Interviewer: The target is a SET domain-containing protein from Nitrospira, possibly just one domain of it. What is the site like?

Designer: It spans strands, helices and loops, mixing hydrophobic and charged side chains. The binder meets it with a short strand, the adjoining loops and two helices. Every structure and outcome here is predicted; none is measured.

Interviewer: The target sequence is: MEVKTSVIEGRGLYTKVPLRPRQKIGEYEGERISQREGRRRAKIQKWIAIVEVNNGKSIDGAEETTGFRFINHSCTPNTFMRIIGERAEFYALHPIKAGTELTLDYGDSHHNGELACTCGSRKCRKFL

The starting binder is: ARIIYFTYDDKKQLQKYKKRLEKQAKRVKAKLKNTTDEETRKELMEELTWLREYIEVLDEMLEDKEA

Modelled complex:
């Protein structure tokens, strides 16, 4: 995987190899914190890289090096995430060609519709 | 890029997301009935295909939480 300039926003995460449907791409890494602490940080940080997992925990990826903190939102994503215990795993939704930007639907991102979406999808929700 | 709070693991949130995708699939099917342009039909069929695949993923996630 590779982090580089995105056509969606800022930097993005790209695959160097083709991916098959349902292929595991990797895991979200970072500081293991409580869900309460994660929500507290999300209220004050300008750039948020926090994933909520099970058991009242969150993973803060602000310092991670795998690149998943750069995965951009799309309303028509090519990846999906599963929470398995206290781990967050990423999978290809459908076939992905090498060199493609990986995207995820952030779902209920807690931006309350205030973050403009720039994914370019024709069914884009326009706001997160 | 910003990532905050993936709530896919919450059963109620997954059910809401699935319903949203099901509604979108209905809209795409309806557009297909009224569209004759080949390029537009191809795009709608591709959208319907990924909607069905994602709904299947959501069903699997929901099934795991009911066990």
């Amino acid at each position: 995987m590779e982090v580089k300039t995105s056509v969606i926003e800022g930097r993005g995460l790209y695959t160097k190899v083709p991916l098959r449907p349902r292929q595991k791409i990797g895991e979200y890494e970072g500081e293991r914190i409580s869900q309460r602490e994660g929500r507290r940080r999300a209220k004050i940080q300008k750039w948020i890289a926090i994933v909520e997992v099970n058991n009242g925990k969150s993973i803060d990826g602000a310092e991670e090096t795998t690149g998943f903190r750069f995965i951009n939102h799309s309303c028509t994503p090519n990846t999906f995430m599963r929470i398995i215990g206290e781990r967050a795993e990423f999978y290809a939704l459908h076939p992905i060609k090498a060199g493609t930007e990986l995207t995820l639907d952030y779902g209920d991102s807690h931006h309350n519709g205030e973050l403009a979406c720039t994914c370019g999808s024709r069914k884009c929700r326009k706001f997160l | 890029a910003r990532i905050i709070y993936f709530t896919y693991d919450d059963k109620k949130q997954l059910q809401k997301y699935k319903k949203r995708l099901e509604k979108q699939a209905k809209r795409v099917k309806a557009k297909l009935k009224n569209t004759t342009d080949e390029e537009t039909r191809k795009e709608l069929m591709e959208e319907l295909t990924w909607l069905r695949e994602y709904i299947e993923v959501l069903d699997e996630m929901l099934e795991d939480k009911e066990a």

Each mutant is made from the running best and compared with it, and mutations always refer to the binder. Does I3N+F6I improve, impair or maintain binding?

Designer: It is predicted to improve binding and becomes the running best. In the opening loop, I3 pairs its backbone with target I48 and leans on R69. N3 hydrogen-bonds to the backbone of target K46 and I48, and rests against W47. On the strand, I6 keeps F6's contacts with target V51, M81 and Y106, loses L104, and adds backbone bonds to I50 and E52. Binder D9 loses its contacts, but A1 and I4 gain backbone bonds. Better strand pairing may explain the gain, though neither mutation can be credited alone.

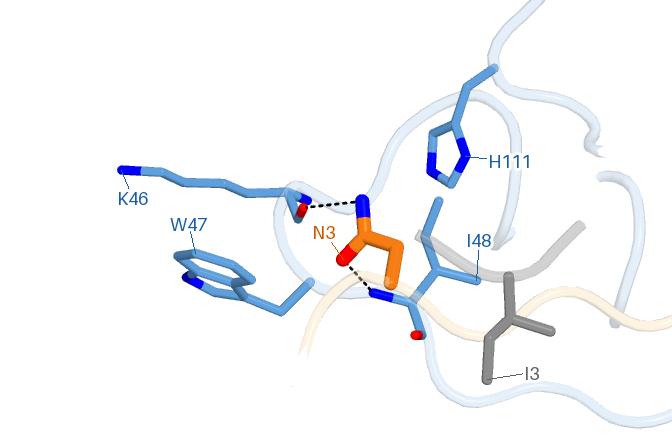
I3N near target K46, W47 and I48, with the old binder laid onto the new pose, the old side chain gray, the new one orange and target residues blue. Throughout, dashed lines are the polar contacts of just the one model drawn; some don't hold up in repeat predictions, and the text doesn't count them.

Interviewer: Which way does Y5K+E56Q move binding?

Designer: Downward, by prediction, so it is dropped. Y5, on the strand, lies against target A42, I50 and E52, hydrogen-bonding to the last. E56, on the second helix, forms a salt bridge with target R22. The mutant has no reliable pose; losing the broad ring, the charge or both could be responsible.

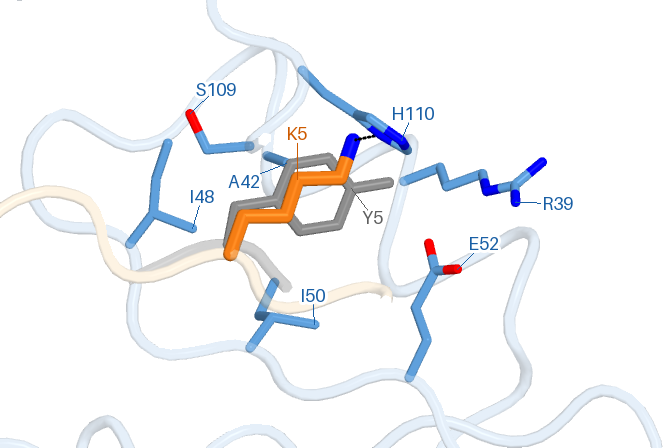
Y5K among target R39, A42, I50 and E52.

Interviewer: Is R2I+E47M worse than the running best?

Designer: Yes, it is predicted to be worse. Loop residue R2 gives up a salt bridge with target E9, and I2 settles against R69 and Y106. On the second helix, M47 trades a salt bridge with target K123 for contact with T76. The pose shifts and binder A1 loses its backbone bonds, so the cost may lie in that rearrangement.

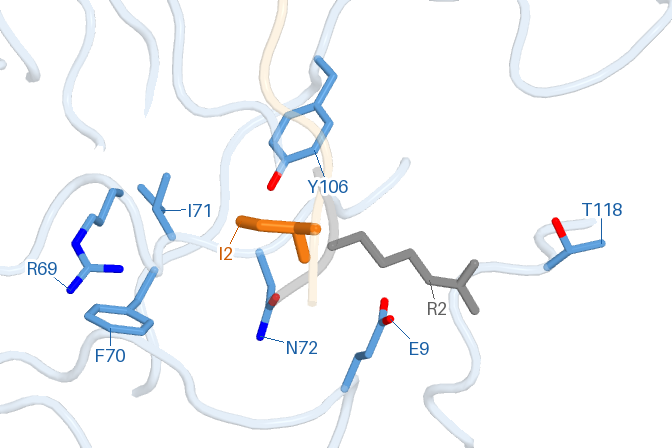
R2I near target E9, R69 and Y106.

Interviewer: What is your estimate for R2S+N3D?

Designer: It likely impairs binding, and the prediction gives no dependable pose. Serine cannot reproduce R2's salt bridge with target E9. Aspartate is shaped like asparagine but lacks its amide hydrogen-bond donor, which may matter against the backbone of target K46 and I48.

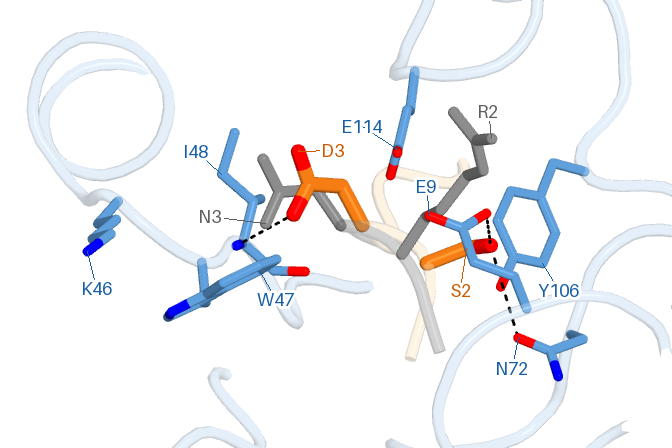
R2S and N3D near target E9, K46, W47 and I48.

Interviewer: And the direction for T7E?

Designer: Upward: predicted binding improves, and we carry it forward. Just past the strand, T7 touches target E52 and hydrogen-bonds to H110. E7 keeps only the E52 contact, an unlikely attraction between two acids. However, binder Y5 gains contacts with target R39 and I48 and a backbone bond to H110, while R2 loses its salt bridge. The benefit may be indirect, through how Y5 sits.

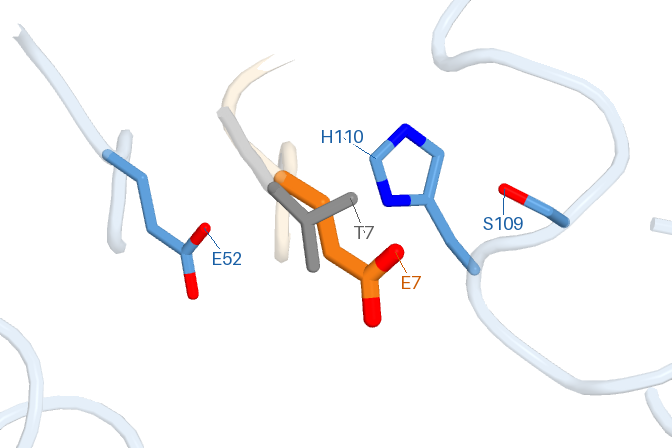
T7E beside target E52, S109 and H110.

Interviewer: Does E56Y bind worse than the running best?

Designer: Yes, in the prediction. Tyrosine still lies against target R22, but the salt bridge is gone. This time position 56 changes alone, which suggests that the arginine is better served by an opposite charge than by a ring.

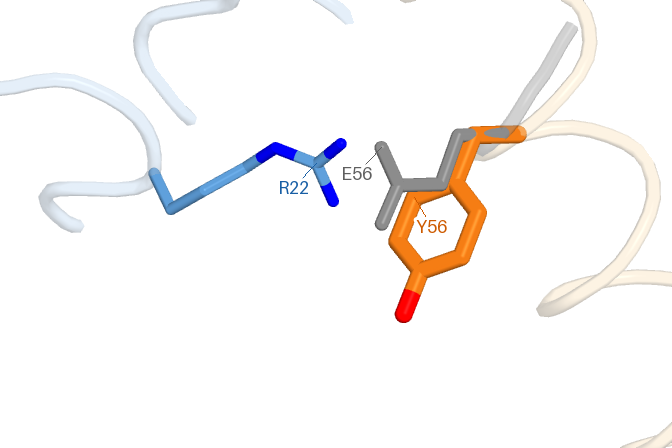
E56Y beside target R22.

Interviewer: Would Y8Q+E43Q improve, impair or maintain binding?

Designer: It is expected to roughly maintain it, so the running best stands. In the loop after the strand, Q8 keeps Y8's hydrogen bond to target N54 and its contact with I83, but lets go of E52 and V53. On the second helix, Q43 loses the salt bridge to target R122 and finds no lasting partner. Those lost contacts seem dispensable, unless the two effects cancel.

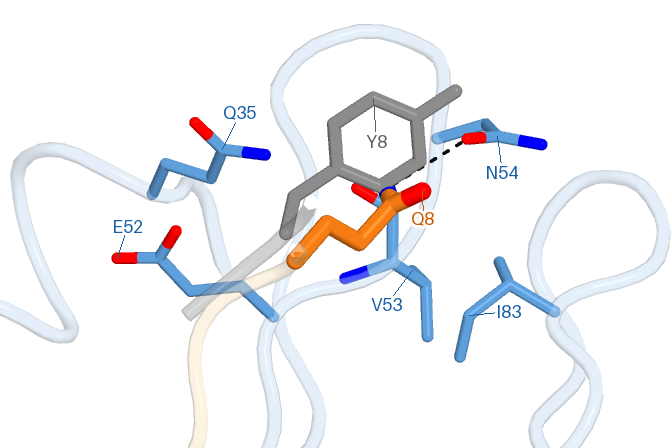
Y8Q near target E52, V53, N54 and I83.

Interviewer: Where does I6M+W50R take binding?

Designer: Sharply downward in the prediction, with no convincing pose. I6 fits against target V51, M81 and Y106. W50, on the second helix, covers target T76, P77 and L93 and hydrogen-bonds to the P77 backbone. Methionine lacks the branching that favors strands, and arginine brings charge to a largely nonpolar patch. Either could do the damage.

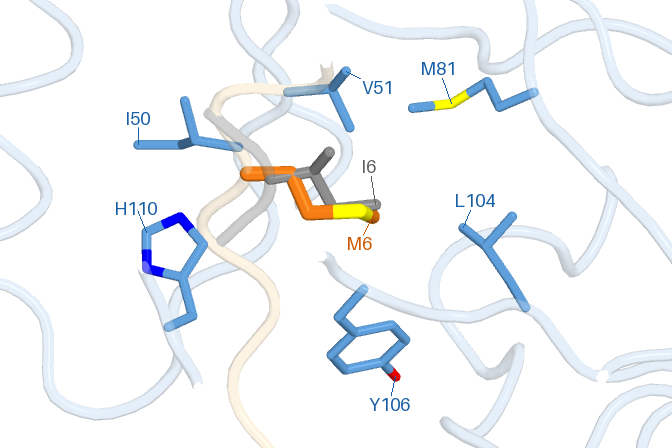
I6M among target V51, M81 and Y106.

Interviewer: Is R2M+N3M worse than the running best?

Designer: Yes, it is predicted to be far worse. Position 2 moves from target E9 to H111 and L115. M3 keeps N3's contacts with target W47 and I48 and adds A49 and R69, but loses the hydrogen bond to the I48 backbone. Extra hydrophobic contact apparently does not compensate for this loop's polar interactions.

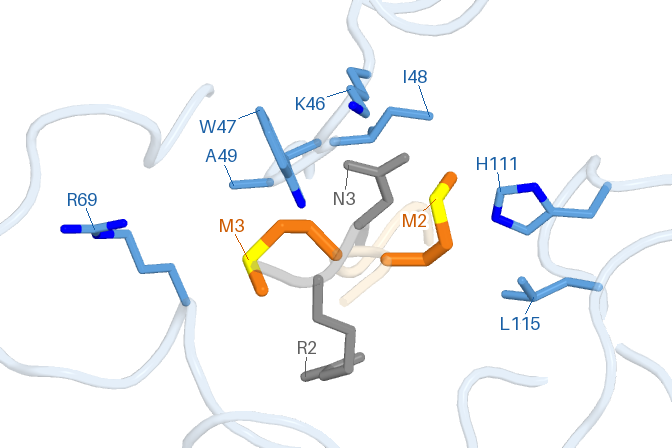
R2M and N3M near target W47, I48, R69, H111 and L115.

Interviewer: How do you rate E7D+R20M?

Designer: It is predicted to impair binding severely, leaving no trustworthy pose. D7 shortens the side chain that touches target E52, holding its charge nearer the backbone. M20, on the first helix, cannot form R20's salt bridge with target D108. Both are plausible causes, and this mutant cannot separate them.

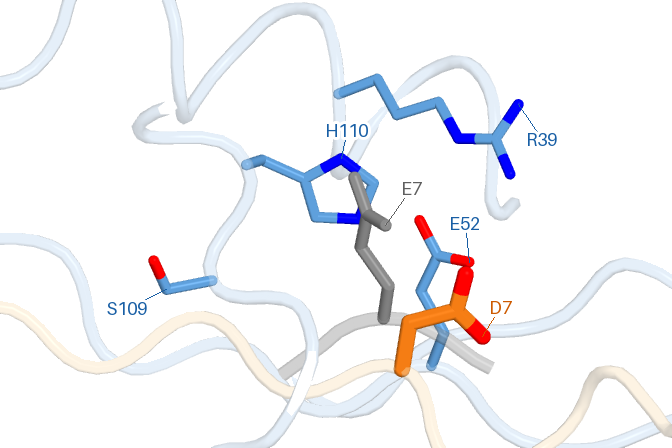
E7D near target R39, E52 and H110.

Interviewer: Which direction for M61F?

Designer: Steeply downward, as modelled. M61, late in the second helix, rests on target F80. An aromatic partner might seem a natural match, yet the mutant has no reliable pose. Perhaps the rigid ring cannot fit where flexible methionine does.

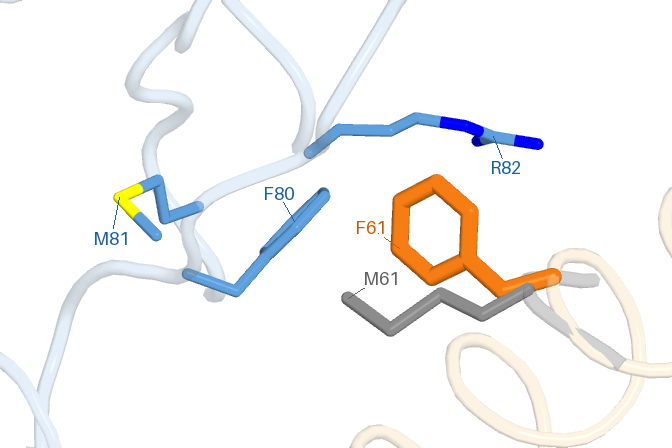
M61F near target F80, M81 and R82, with the mutant laid onto the earlier design's pose.

Interviewer: Does I4K fall below the running best?

Designer: Yes, far below in predicted binding. I4, on the strand, pairs its backbone with target I48, A49 and I50 and sits against R69 and Y106. K4 keeps most of that and adds a hydrogen bond to the R69 backbone. The likely trouble is a positive charge tucked in beside the target's arginine.

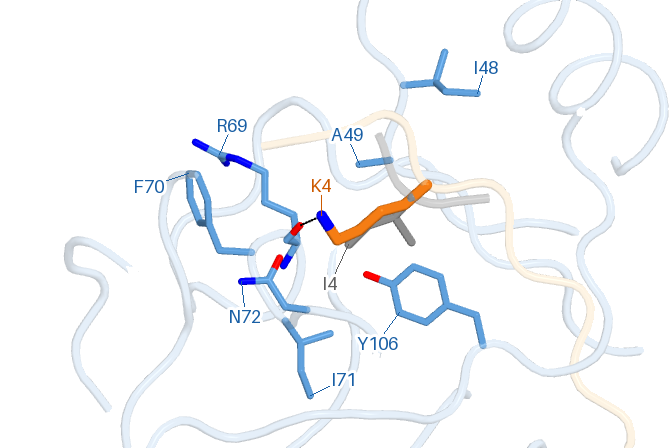
I4K among target I48, A49, R69 and Y106.

Interviewer: What do you expect of R2Q+I4M?

Designer: A predicted improvement, and it becomes the running best. Q2 exchanges contact with target E9 for W47. M4 keeps the backbone bonds to target I48 and I50 and the Y106 contact, leaves R69, and nestles against Y28 and A49. A long, uncharged side chain seems to suit that spot, though Q2 may contribute. Binder Y5 loses its bond to target H110, so that bond appears optional.

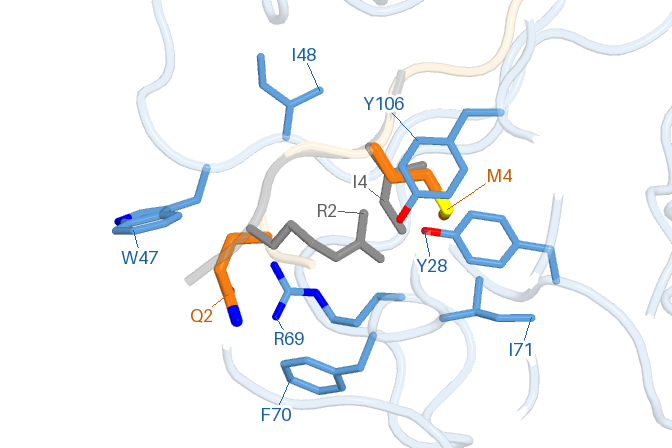
R2Q and I4M near target Y28, W47, I48 and Y106.

Interviewer: Does Q24I shift binding either way?

Designer: No real change is predicted, and it is not kept. Q24, on the first helix, only grazes target K123, and I24 makes no consistent contact. There seems to be little here to lose.

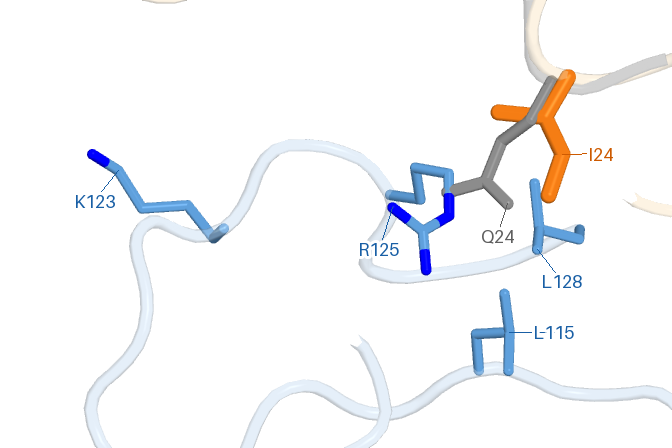
Q24I near target L115, K123 and R125.

Interviewer: Is I6Y+Y54V worse than the running best?

Designer: Yes, much worse by prediction, with no credible pose. Tyrosine may crowd I6's place against target V51, M81 and Y106, although the starting phenylalanine does fit there. On the second helix, Y54 spans target P77, F80 and L93; valine has far less reach and is less suited to helices. The blame cannot be divided.

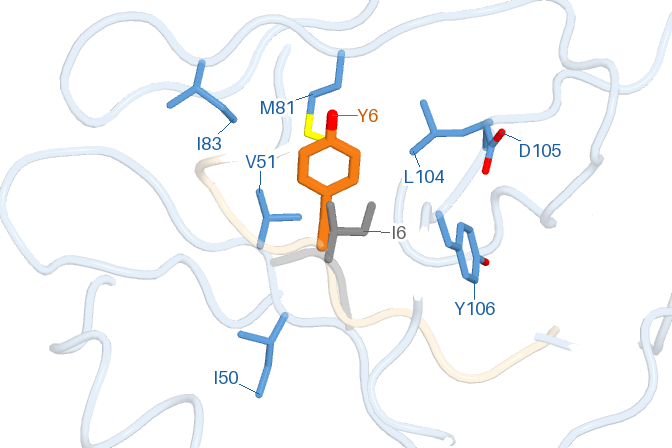
I6Y among target V51, M81 and Y106.

Interviewer: Does E47L improve, impair or maintain binding?

Designer: It likely improves it, by the prediction, and we keep it. E47 has a salt bridge with target R122 and touches K123, whereas L47 merely brushes T76. Binder Y54 also loses contact with target P77. The contacts do not explain the gain. Leucine might steady the helix, and the earlier setback with E47M could come from the accompanying R2I.

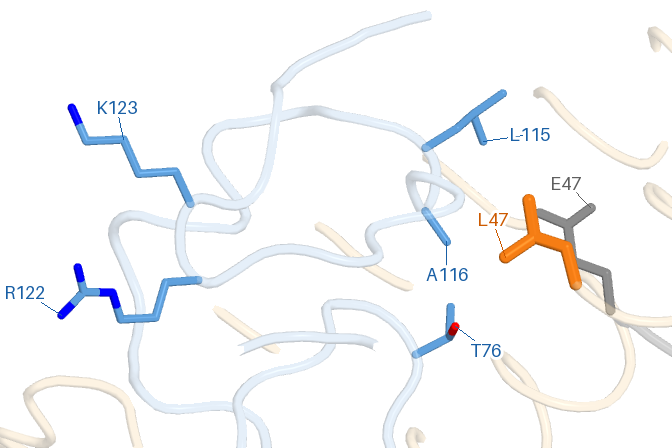
E47L near target T76, R122 and K123.

Interviewer: Up or down for A1Q?

Designer: Neither: predicted binding is about the same, so alanine stays. At the binder's tip, Q1 keeps A1's contacts with target W47 and F70 and adds hydrogen bonds involving E9 and the R11 backbone. At a chain end, such bonds may do little more than replace bonds to water.

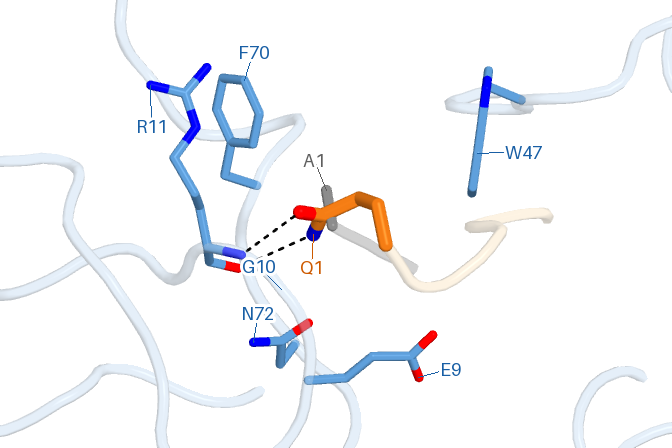
A1Q near target E9, R11, W47 and F70.

Interviewer: Which design comes out best overall?

Designer: The one carrying R2Q+N3-for-I3 in the opening loop, I4M+F6I on the strand, T7E just beyond it and E47L on the second helix. Its interface is confidently modelled, and it is predicted to bind far better than the start.

Its sequence is: AQNMYIEYDDKKQLQKYKKRLEKQAKRVKAKLKNTTDEETRKELMELLTWLREYIEVLDEMLEDKEA

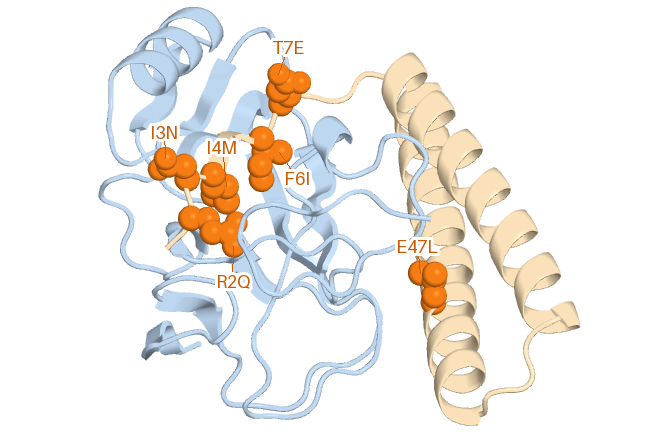
The whole final complex, with the target pale blue, the binder pale orange and side chains that differ from the start as orange spheres.

Interviewer: So what does this target want from a binder?

Designer: The predictions favor a strand paired with the target's backbone at I48, I50 and E52. Binder position 4 suits an uncharged hydrophobic side chain, with methionine reaching target Y28, A49 and Y106. The best design has a ring at 5, over target R39, A42 and I50, and a branched hydrophobe at 6, against target V51, M81 and Y106. Around the strand, the predictions favor neutral amides at binder positions 2 and 3 and glutamate at 7.

The second helix supplies the other main surface. Binder W50, Y54, V57 and M61 cover the nonpolar patch of target P77, F80 and L93, while binder E56, E60 and D64 pair with target R22 and R82. On the first helix, binder R20 meets target D108. Support for several of these comes only from contacts or paired mutations. Binder positions 1, 8, 24 and 43 look tolerant, and 47 does better with leucine than with glutamate.

The clearest things to avoid, by prediction, are lysine at binder position 4, phenylalanine at 61 and giving up the acid at 56. Paired mutations also caution against making 2 and 3 hydrophobic or replacing the rings at 5, 50 and 54.